Scientist: The target is the BON domain-containing protein from Actinomycetes: MLDALPVTDIGKPYKLTLRADATRRAIAEALAPFNGVTVDAVIEDGTVVAIVTLMSEVDKTRVTATLSRYTVPFRLTFQGNS

The starting minibinder is: PAEDLVEVFKEAIERAAKKNGKDVEKYMSIAEKAAEQEKSKWNSDTPIPQLYLYAADFLEEVGEELDESDETLEKLADEVFEVLEEKRKEER

Here is the predicted structure of the unmutated complex.
């Protein structure tokens, strides 16, 4: 693996930010039928991961099925969990 | 259809270039090339969520050719997403 250049704003960091924003928008749109769902996307170890917060575990299976057609890694969290 | 999406992306880049005082002809030429390269992936039955991912692919191609600051490229991306949202609301 090549190390990144030592510059703090490495050459194309906007690509990860761009991809994260697009992913957040895409997943938020796909999950629009669900109430109380919050979607963020973060960059972890150079990879975009969607963070989907649900109000209830009842929706877990349906949300997972909906997101299964996207290749973006995602993590489910629940509003009631700390 | 794919041809409509090409025009949407080009329109968005034109608006962004004008807003940021950039060379519109240069930006439009690069936008057209990037959209032509990507349109083979697009079809008329594309789910709406996928359109945002297509926009990201298009913007990455544009950004590789433009040699602009990350801040400028982020402004272009914001405009493209805004135009895409506008077109979705027209529902035609």
């Amino acid at each position: 693996m090549l190390d990144a250049l030592p510059v703090t704003d490495i050459g194309k960091p906007y690509k990860l930010t761009l991809r994260a924003d697009a992913t957040r928008r895409a997943i938020a749109e796909a999950l629009a039928p669900f109430n109380g769902v919050t979607v963020d996307a973060v960059i972890e170890d150079g990879t975009v991961v969607a963070i989907v917060t649900l109000m209830s575990e009842v929706d877990k299976t349906r949300v997972t099925a909906t997101l299964s057609r996207y290749t973006v890694p995602f993590r489910l969290t629940f509003q009631g969990n700390s | 259809p794919a041809e409509d999406l090409v025009e949407v992306f080009k329109e968005a880049i034109e608006r962004a270039a004008k807003k940021n005082g950039k060379d519109v002809e240069k930006y439009m030429s690069i936008a057209e090339k990037a959209a032509e390269q990507e349109k083979s992936k697009w079809n008329s039955d594309t789910p709406i969520p996928q359109l945002y991912l297509y926009a990201a692919d298009f913007l990455e191609e544009v950004g590789e050719e433009l040699d602009e600051s990350d801040e400028t490229l982020e402004k272009l991306a914001d405009e493209v997403f805004e135009v895409l949202e506008e077109k979705r609301k027209e529902e035609r």

Colleague: Every structure and binding outcome here is computed, not measured.

Scientist: The first mutant changes the binder's helix 3: L to M at position 53, A to G at position 56, G to P at position 63 and E to I at position 64. L53 touches target A22 and A26, A56 touches target L18 and R19, and E64 pairs with target K15. Would dropping it mean missing a better binder?

Colleague: No, predicted binding declines, with no reliable pose. Glycine and proline may destabilize the helix. The starting design remains our template, the best so far.

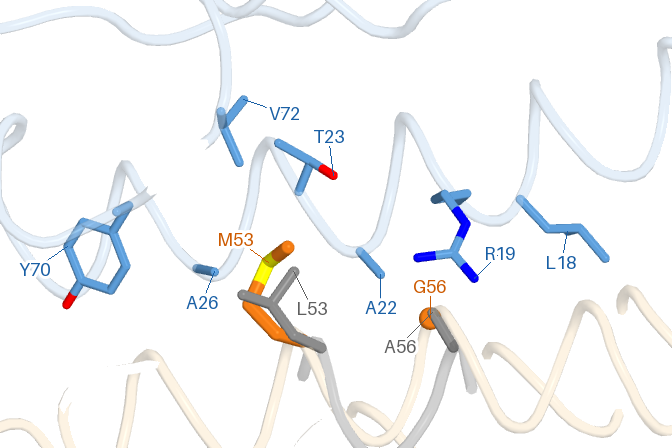
L to M at position 53 and A to G at position 56 near target L18, R19, A22 and A26, with old side chains gray, new ones orange and target residues blue. The close-ups each come from a single predicted structure, whose polar contacts are dashed; a bond that most other predictions lack is treated as absent in the text.

Scientist: Predict complex formation with L to F at position 53, G to F at position 63, D to K at position 70 and F to H at position 81. In helix 4, D70 touches target Y14, and F81 covers target L18, D21, A22 and R25.

Colleague: It is predicted to be disfavoured. F53 adds target T23 and F63 reaches target Y14 and L18, but K70 loses its contact. H81 hydrogen-bonds to target D21 and R25 while leaving L18 and A22, perhaps a poor trade for nonpolar packing.

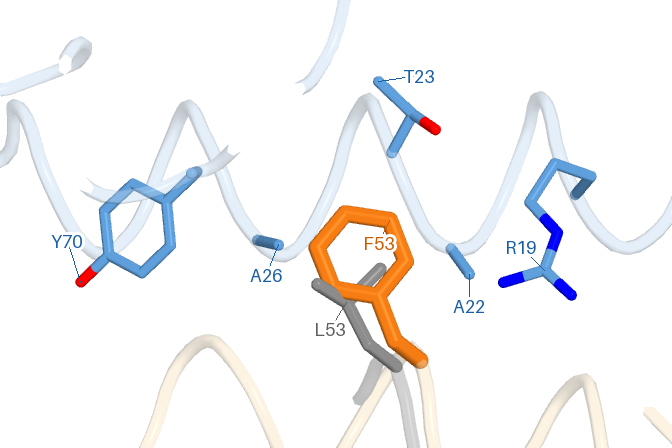
L to F at position 53 near target A22, T23 and A26.

Scientist: Y to L at position 52, L to Y at position 53, D to F at position 70 and E to S at position 74: good idea or bad? Y52 lies against target R25 and A26, and E74 against target Y14.

Colleague: Bad; predicted affinity drops sharply, and the pose is uncertain. Swapping the neighbouring ring and leucine may spoil their fit around target A26.

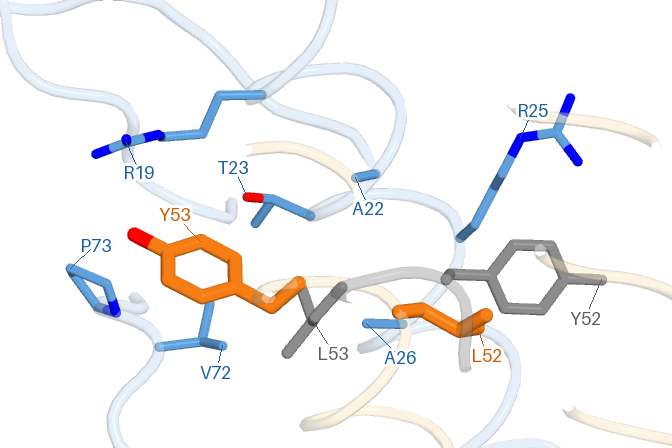
Y to L at position 52 and L to Y at position 53 near target A22, R25 and A26.

Scientist: Next come P to K at position 49, L to A at position 53, G to A at position 63 and F to L at position 81. P49, in helix 3, nestles among target A26, E29, A30 and Y70. True or false: this binds less well than the template.

Colleague: True, far less well in the prediction, with no dependable pose. Lysine may be too long for that niche, and alanine too short to replace L53.

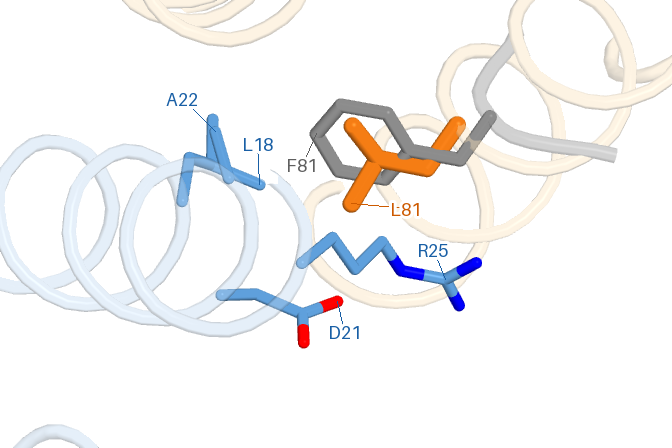
F to L at position 81 near target L18, D21, A22 and R25.

Scientist: Would Y to F at position 52, A to L at position 56, D to E at position 57 and F to L at position 81 strengthen the grip? D57 forms a salt bridge with target R19.

Colleague: No, the modelled grip is much weaker, and no convincing pose emerges. Leucine might crowd the space A56 occupies, though no replacement is isolated.

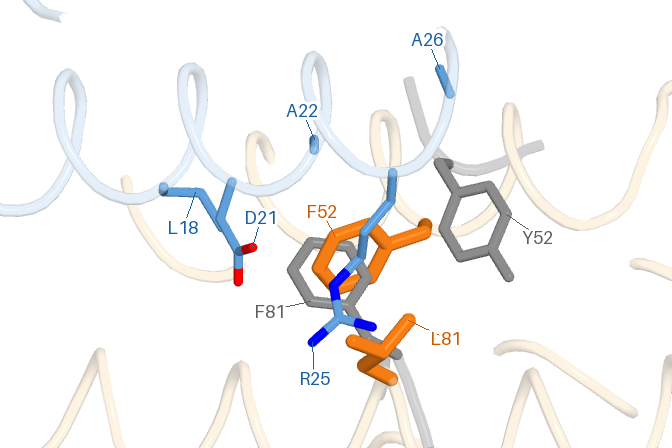
Y to F at position 52 and F to L at position 81 near target A22, R25 and A26, with the mutant overlaid on the earlier pose.

Scientist: Take Q to H at position 50, Y to R at position 52, D to A at position 70 and F to L at position 81. Q50 only grazes target Y70. True or false: binding changes very little.

Colleague: False; predicted binding deteriorates greatly, without a trustworthy pose. Arginine at 52 could repel target R25, where tyrosine offers a flat packing surface.

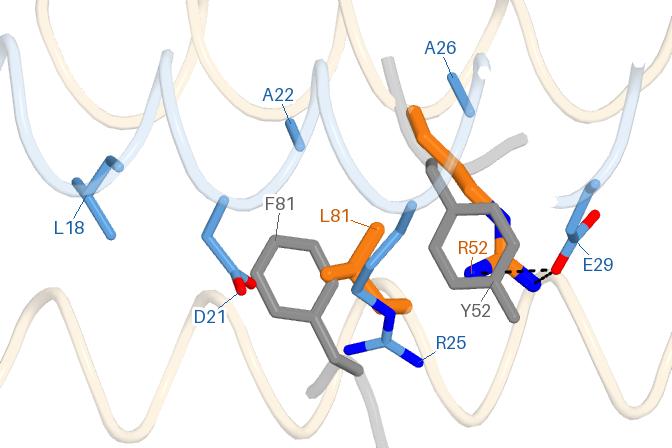
Y to R at position 52 and F to L at position 81 near target D21, R25 and A26.

Scientist: I'm tempted to drop E to G at position 64, L to E at position 73, A to G at position 77 and R to V at position 88. In helix 4, L73 touches target Y14, A77 brushes target L18 and R88 pairs with target E29. Would I miss a better binder?

Colleague: No, it is predicted to bind about the same, so the template stays. E73 still touches target Y14, while the salt bridges to target K15 and E29 disappear. Those pairs seem dispensable here, perhaps because water competes for them.

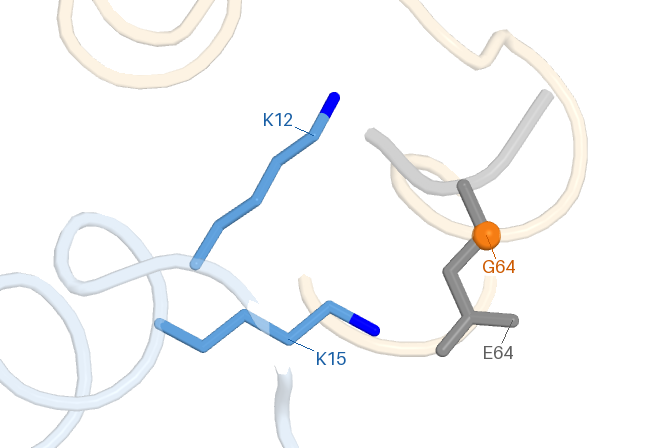
E to G at position 64 near target K12 and K15.

Scientist: What happens to complex formation with P to K at position 49, D to G at position 57, L to F at position 59 and E to Q at position 64? L59 rests on target L18.

Colleague: It is predicted to be strongly disfavoured, with no settled pose. Lysine again occupies position 49, and glycine removes a charge partner for target R19; either could contribute.

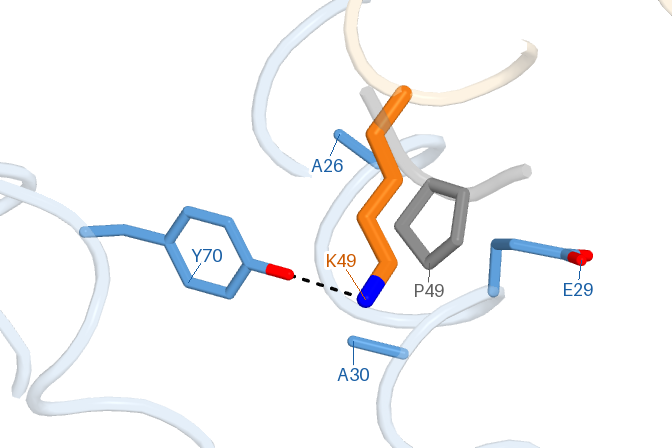
P to K at position 49 near target A26, E29, A30 and Y70.

Scientist: Good or bad idea: Y to S at position 52, D to N at position 57, L to S at position 73 and E to L at position 74? The old residues meet target R25, A26, R19 and Y14.

Colleague: Bad; computed affinity falls steeply, and the placement is unreliable. The serines offer little packing surface, and asparagine lacks aspartate's charge, which plausibly weakens several patches together.

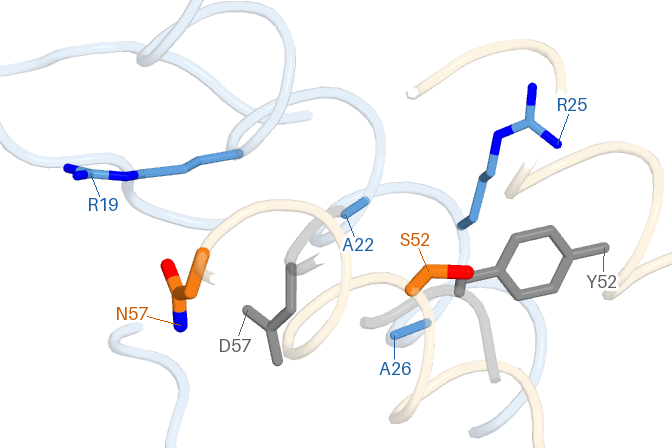
Y to S at position 52 and D to N at position 57 near target R19, R25 and A26.

Scientist: Now P to D at position 47, I to N at position 48, E to D at position 64 and A to N at position 77. In the loop before helix 3, P47 has no steady partner and I48 touches target E29. True or false: this binds less well than the template.

Colleague: False; it is predicted to bind better, and becomes the template. D47 hydrogen-bonds to target Y70, N77 packs against target L18, and N48 and D64 keep their predecessors' partners. L53 trades target A22 for V72. Anchoring the loop may help, but the four replacements share the credit.

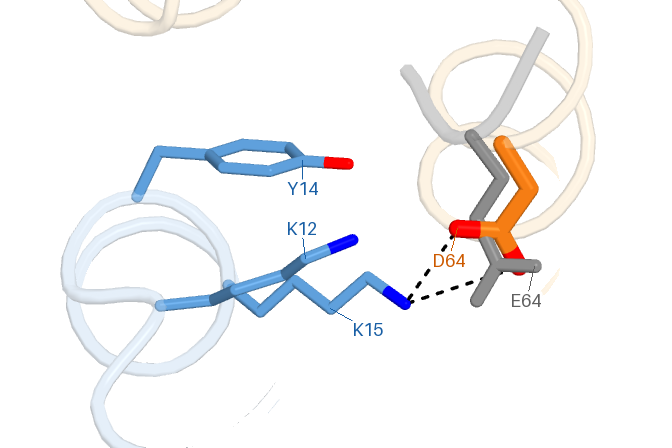
E to D at position 64 near target K12, Y14 and K15.

Scientist: Would D to E at position 47, F to I at position 81, E to R at position 85 and R to N at position 88 tighten the grip? In this template, E85 pairs with target R25, and R88 with target E29.

Colleague: No, the predicted grip weakens. E47 exchanges target Y70 for a salt bridge with R69, I81 retains only target R25, and both salt bridges at 85 and 88 vanish. Helix 4 probably loses too much of its hold.

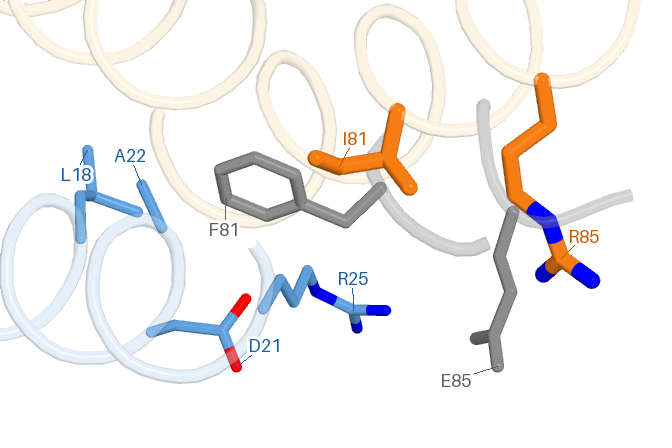
F to I at position 81 and E to R at position 85 near target D21, A22 and R25.

Scientist: Consider P to R at position 49, L to Y at position 53, D to N at position 70 and N to K at position 77. L53 now touches target A26, Y70 and V72. True or false: little changes.

Colleague: False; modelled binding deteriorates. Y53 hydrogen-bonds to target T23 and K77 pairs with target D21, but R49 keeps only target Y70, which D47 releases. The larger side chains may displace the neighbouring loop.

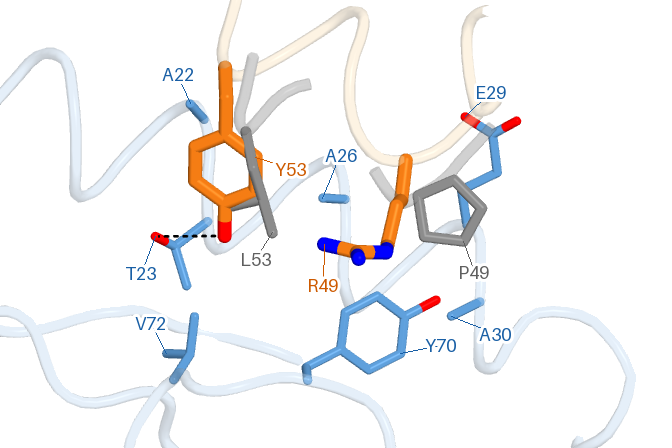
P to R at position 49 and L to Y at position 53 near target T23, A26 and Y70.

Scientist: Would I miss a better binder by dropping L to F at position 59, D to S at position 64, E to H at position 82 and E to K at position 85? D64 and E85 pair with target K15 and R25; E82 has no regular partner.

Colleague: No, predicted binding declines sharply. F59 still touches target L18, but both salt bridges go, as do the contacts of D47 and N48. Since an earlier mutant tolerates glycine at 64, lysine repelling target R25 or the bulkier F59 may matter more.

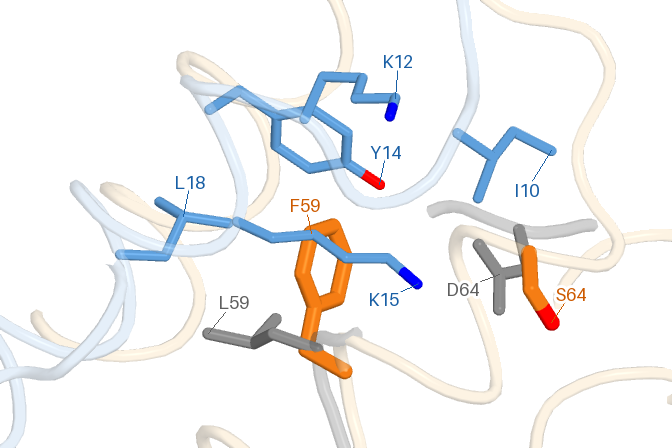
L to F at position 59 and D to S at position 64 near target K15 and L18.

Scientist: Predict complex formation for P to N at position 49, A to Q at position 56, D to S at position 70 and E to Y at position 74. A56 now skims target L18, R19 and A22; D70 and E74 touch target Y14.

Colleague: It is predicted to be heavily disfavoured. Q56 packs on target R19 and A22, and Y74 on target Y14, T17 and L18. However, N49 loses target E29 and A30, and D47 loses target Y70. Added contacts apparently cannot offset a poorly seated loop.

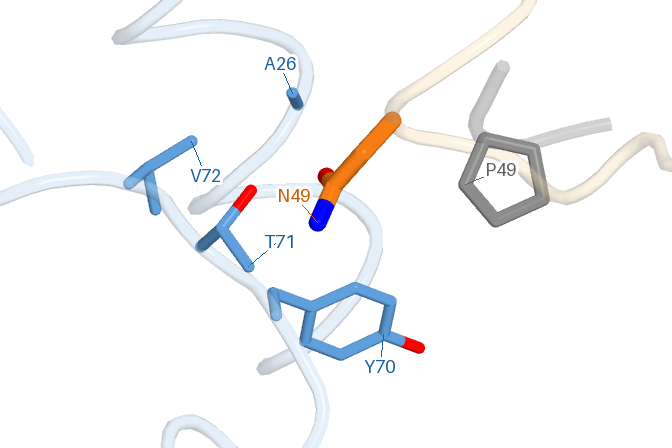
P to N at position 49 near target A26 and Y70, with the old binder overlaid on the new pose.

Scientist: K to E at position 26, P to A at position 49, F to L at position 81 and R to Q at position 92: good idea or bad? Binder K26, in helix 2, and the terminal R92 make no lasting target contact.

Colleague: Good; predicted affinity rises, and this becomes the template. A49 keeps all of proline's partners, suggesting that a small nonpolar residue suits the niche. L81 holds target D21, A22 and R25, and Y52 gains target A22. Leucine at 81 also appears in earlier losing mutants, so their other replacements or the older template probably explain those losses.

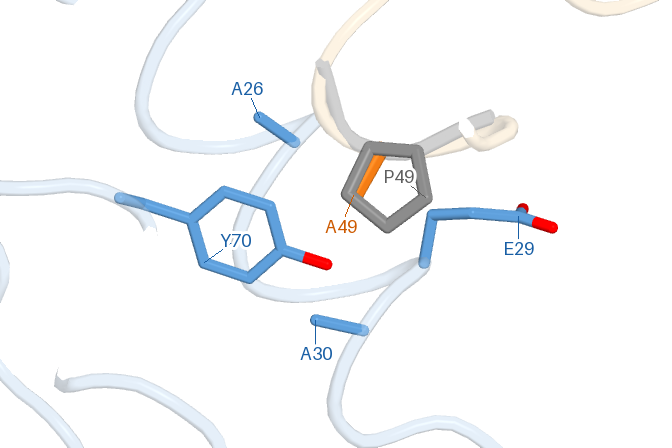
P to A at position 49 near target A26, E29, A30 and Y70.

Scientist: Try D to E at position 45, D to K at position 57, L to I at position 59 and G to L at position 63. Loop residue D45 grazes target R69, G63 grazes target Y14, and D57 pairs with target R19. True or false: this binds less well than the template.

Colleague: True, much less well by prediction. I59 keeps target L18 and L63 packs on target Y14, but K57 loses the salt bridge. Placing a positive charge near target R19 is a likely cause.

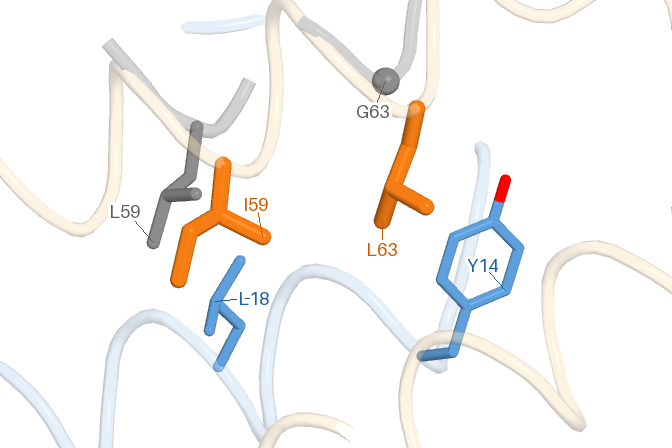
L to I at position 59 and G to L at position 63 near target Y14 and L18.

Scientist: Would D to Q at position 57, E to Y at position 60, D to Y at position 78 and R to H at position 88 strengthen the grip? E60 touches target K15 and, like D57, pairs with target R19. D78 sits near the like-charged target D21.

Colleague: No, the predicted grip is far weaker, with no credible pose. Target R19 loses both acidic partners, which probably contributes.

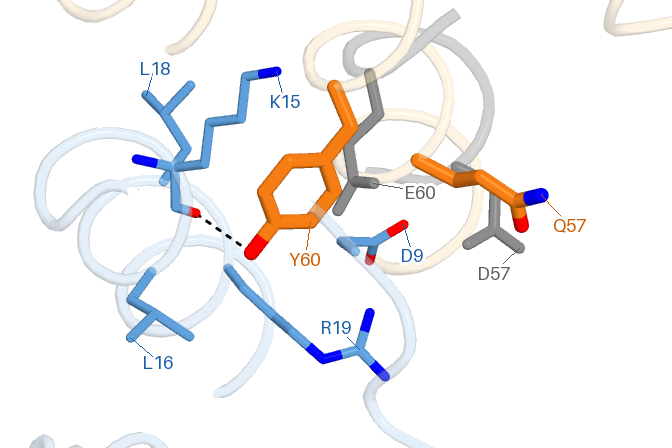
D to Q at position 57 and E to Y at position 60 near target K15, L18 and R19.

Scientist: Take P to S at position 1, L to K at position 51, E to K at position 65 and D to S at position 78. Only D78, beside target D21, has a steady target neighbour. True or false: binding changes very little.

Colleague: False; predicted binding improves, giving a new template. S78 just brushes target D21 and R25, while Q50 and Y52 lose target Y70 and A22, respectively. Relieving repulsion with D21 may explain the gain, though the other replacements could act indirectly.

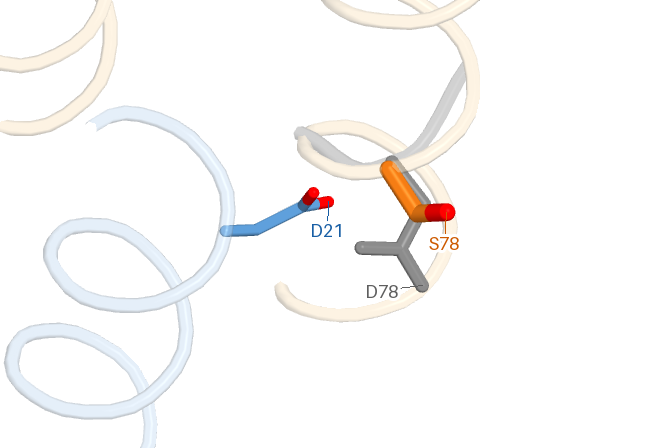
D to S at position 78 near target D21.

Scientist: Which design is best overall?

Colleague: That one, with a confidently modelled interface and far better predicted binding than the start: SAEDLVEVFKEAIERAAKKNGKDVEEYMSIAEKAAEQEKSKWNSDTDNAQKYLYAADFLEEVGDKLDESDETLEKLNSEVLEVLEEKRKEEQ

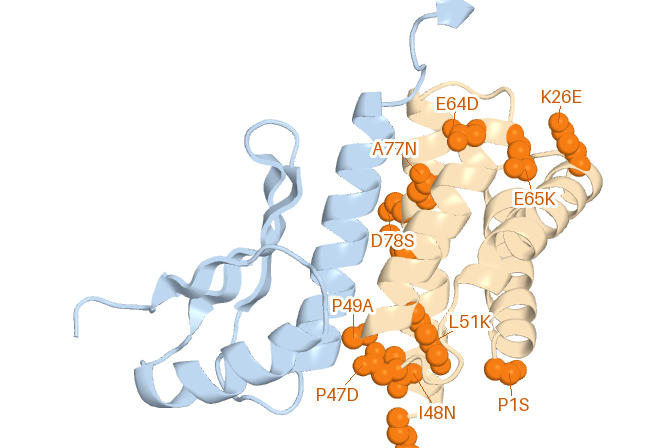
The final complex, with the target pale blue, the binder pale orange and side chains differing from the start as orange spheres.

Scientist: What does this target want from a binder?

Colleague: The predictions favour close packing along its helix, bordered by complementary charges. Around target A26, they favour a small nonpolar residue at binder position 49, tyrosine at 52 and leucine at 53. A56, L59 and N77 cover target L18, leucine or phenylalanine at 81 covers target A22, and D70, L73 and E74 meet target Y14.

They also favour acidic D57 and E60 facing target R19, E85 facing target R25, D47 beside target R69 and Y70, and neutral serine at 78 near target D21. The salt bridges from 64 and 88 look more negotiable.

The predictions argue against long or polar residues at 49, replacing Y52, L53 or D57, and positive charges facing the target's arginines. Because replacements always come in groups, each preference remains an inference.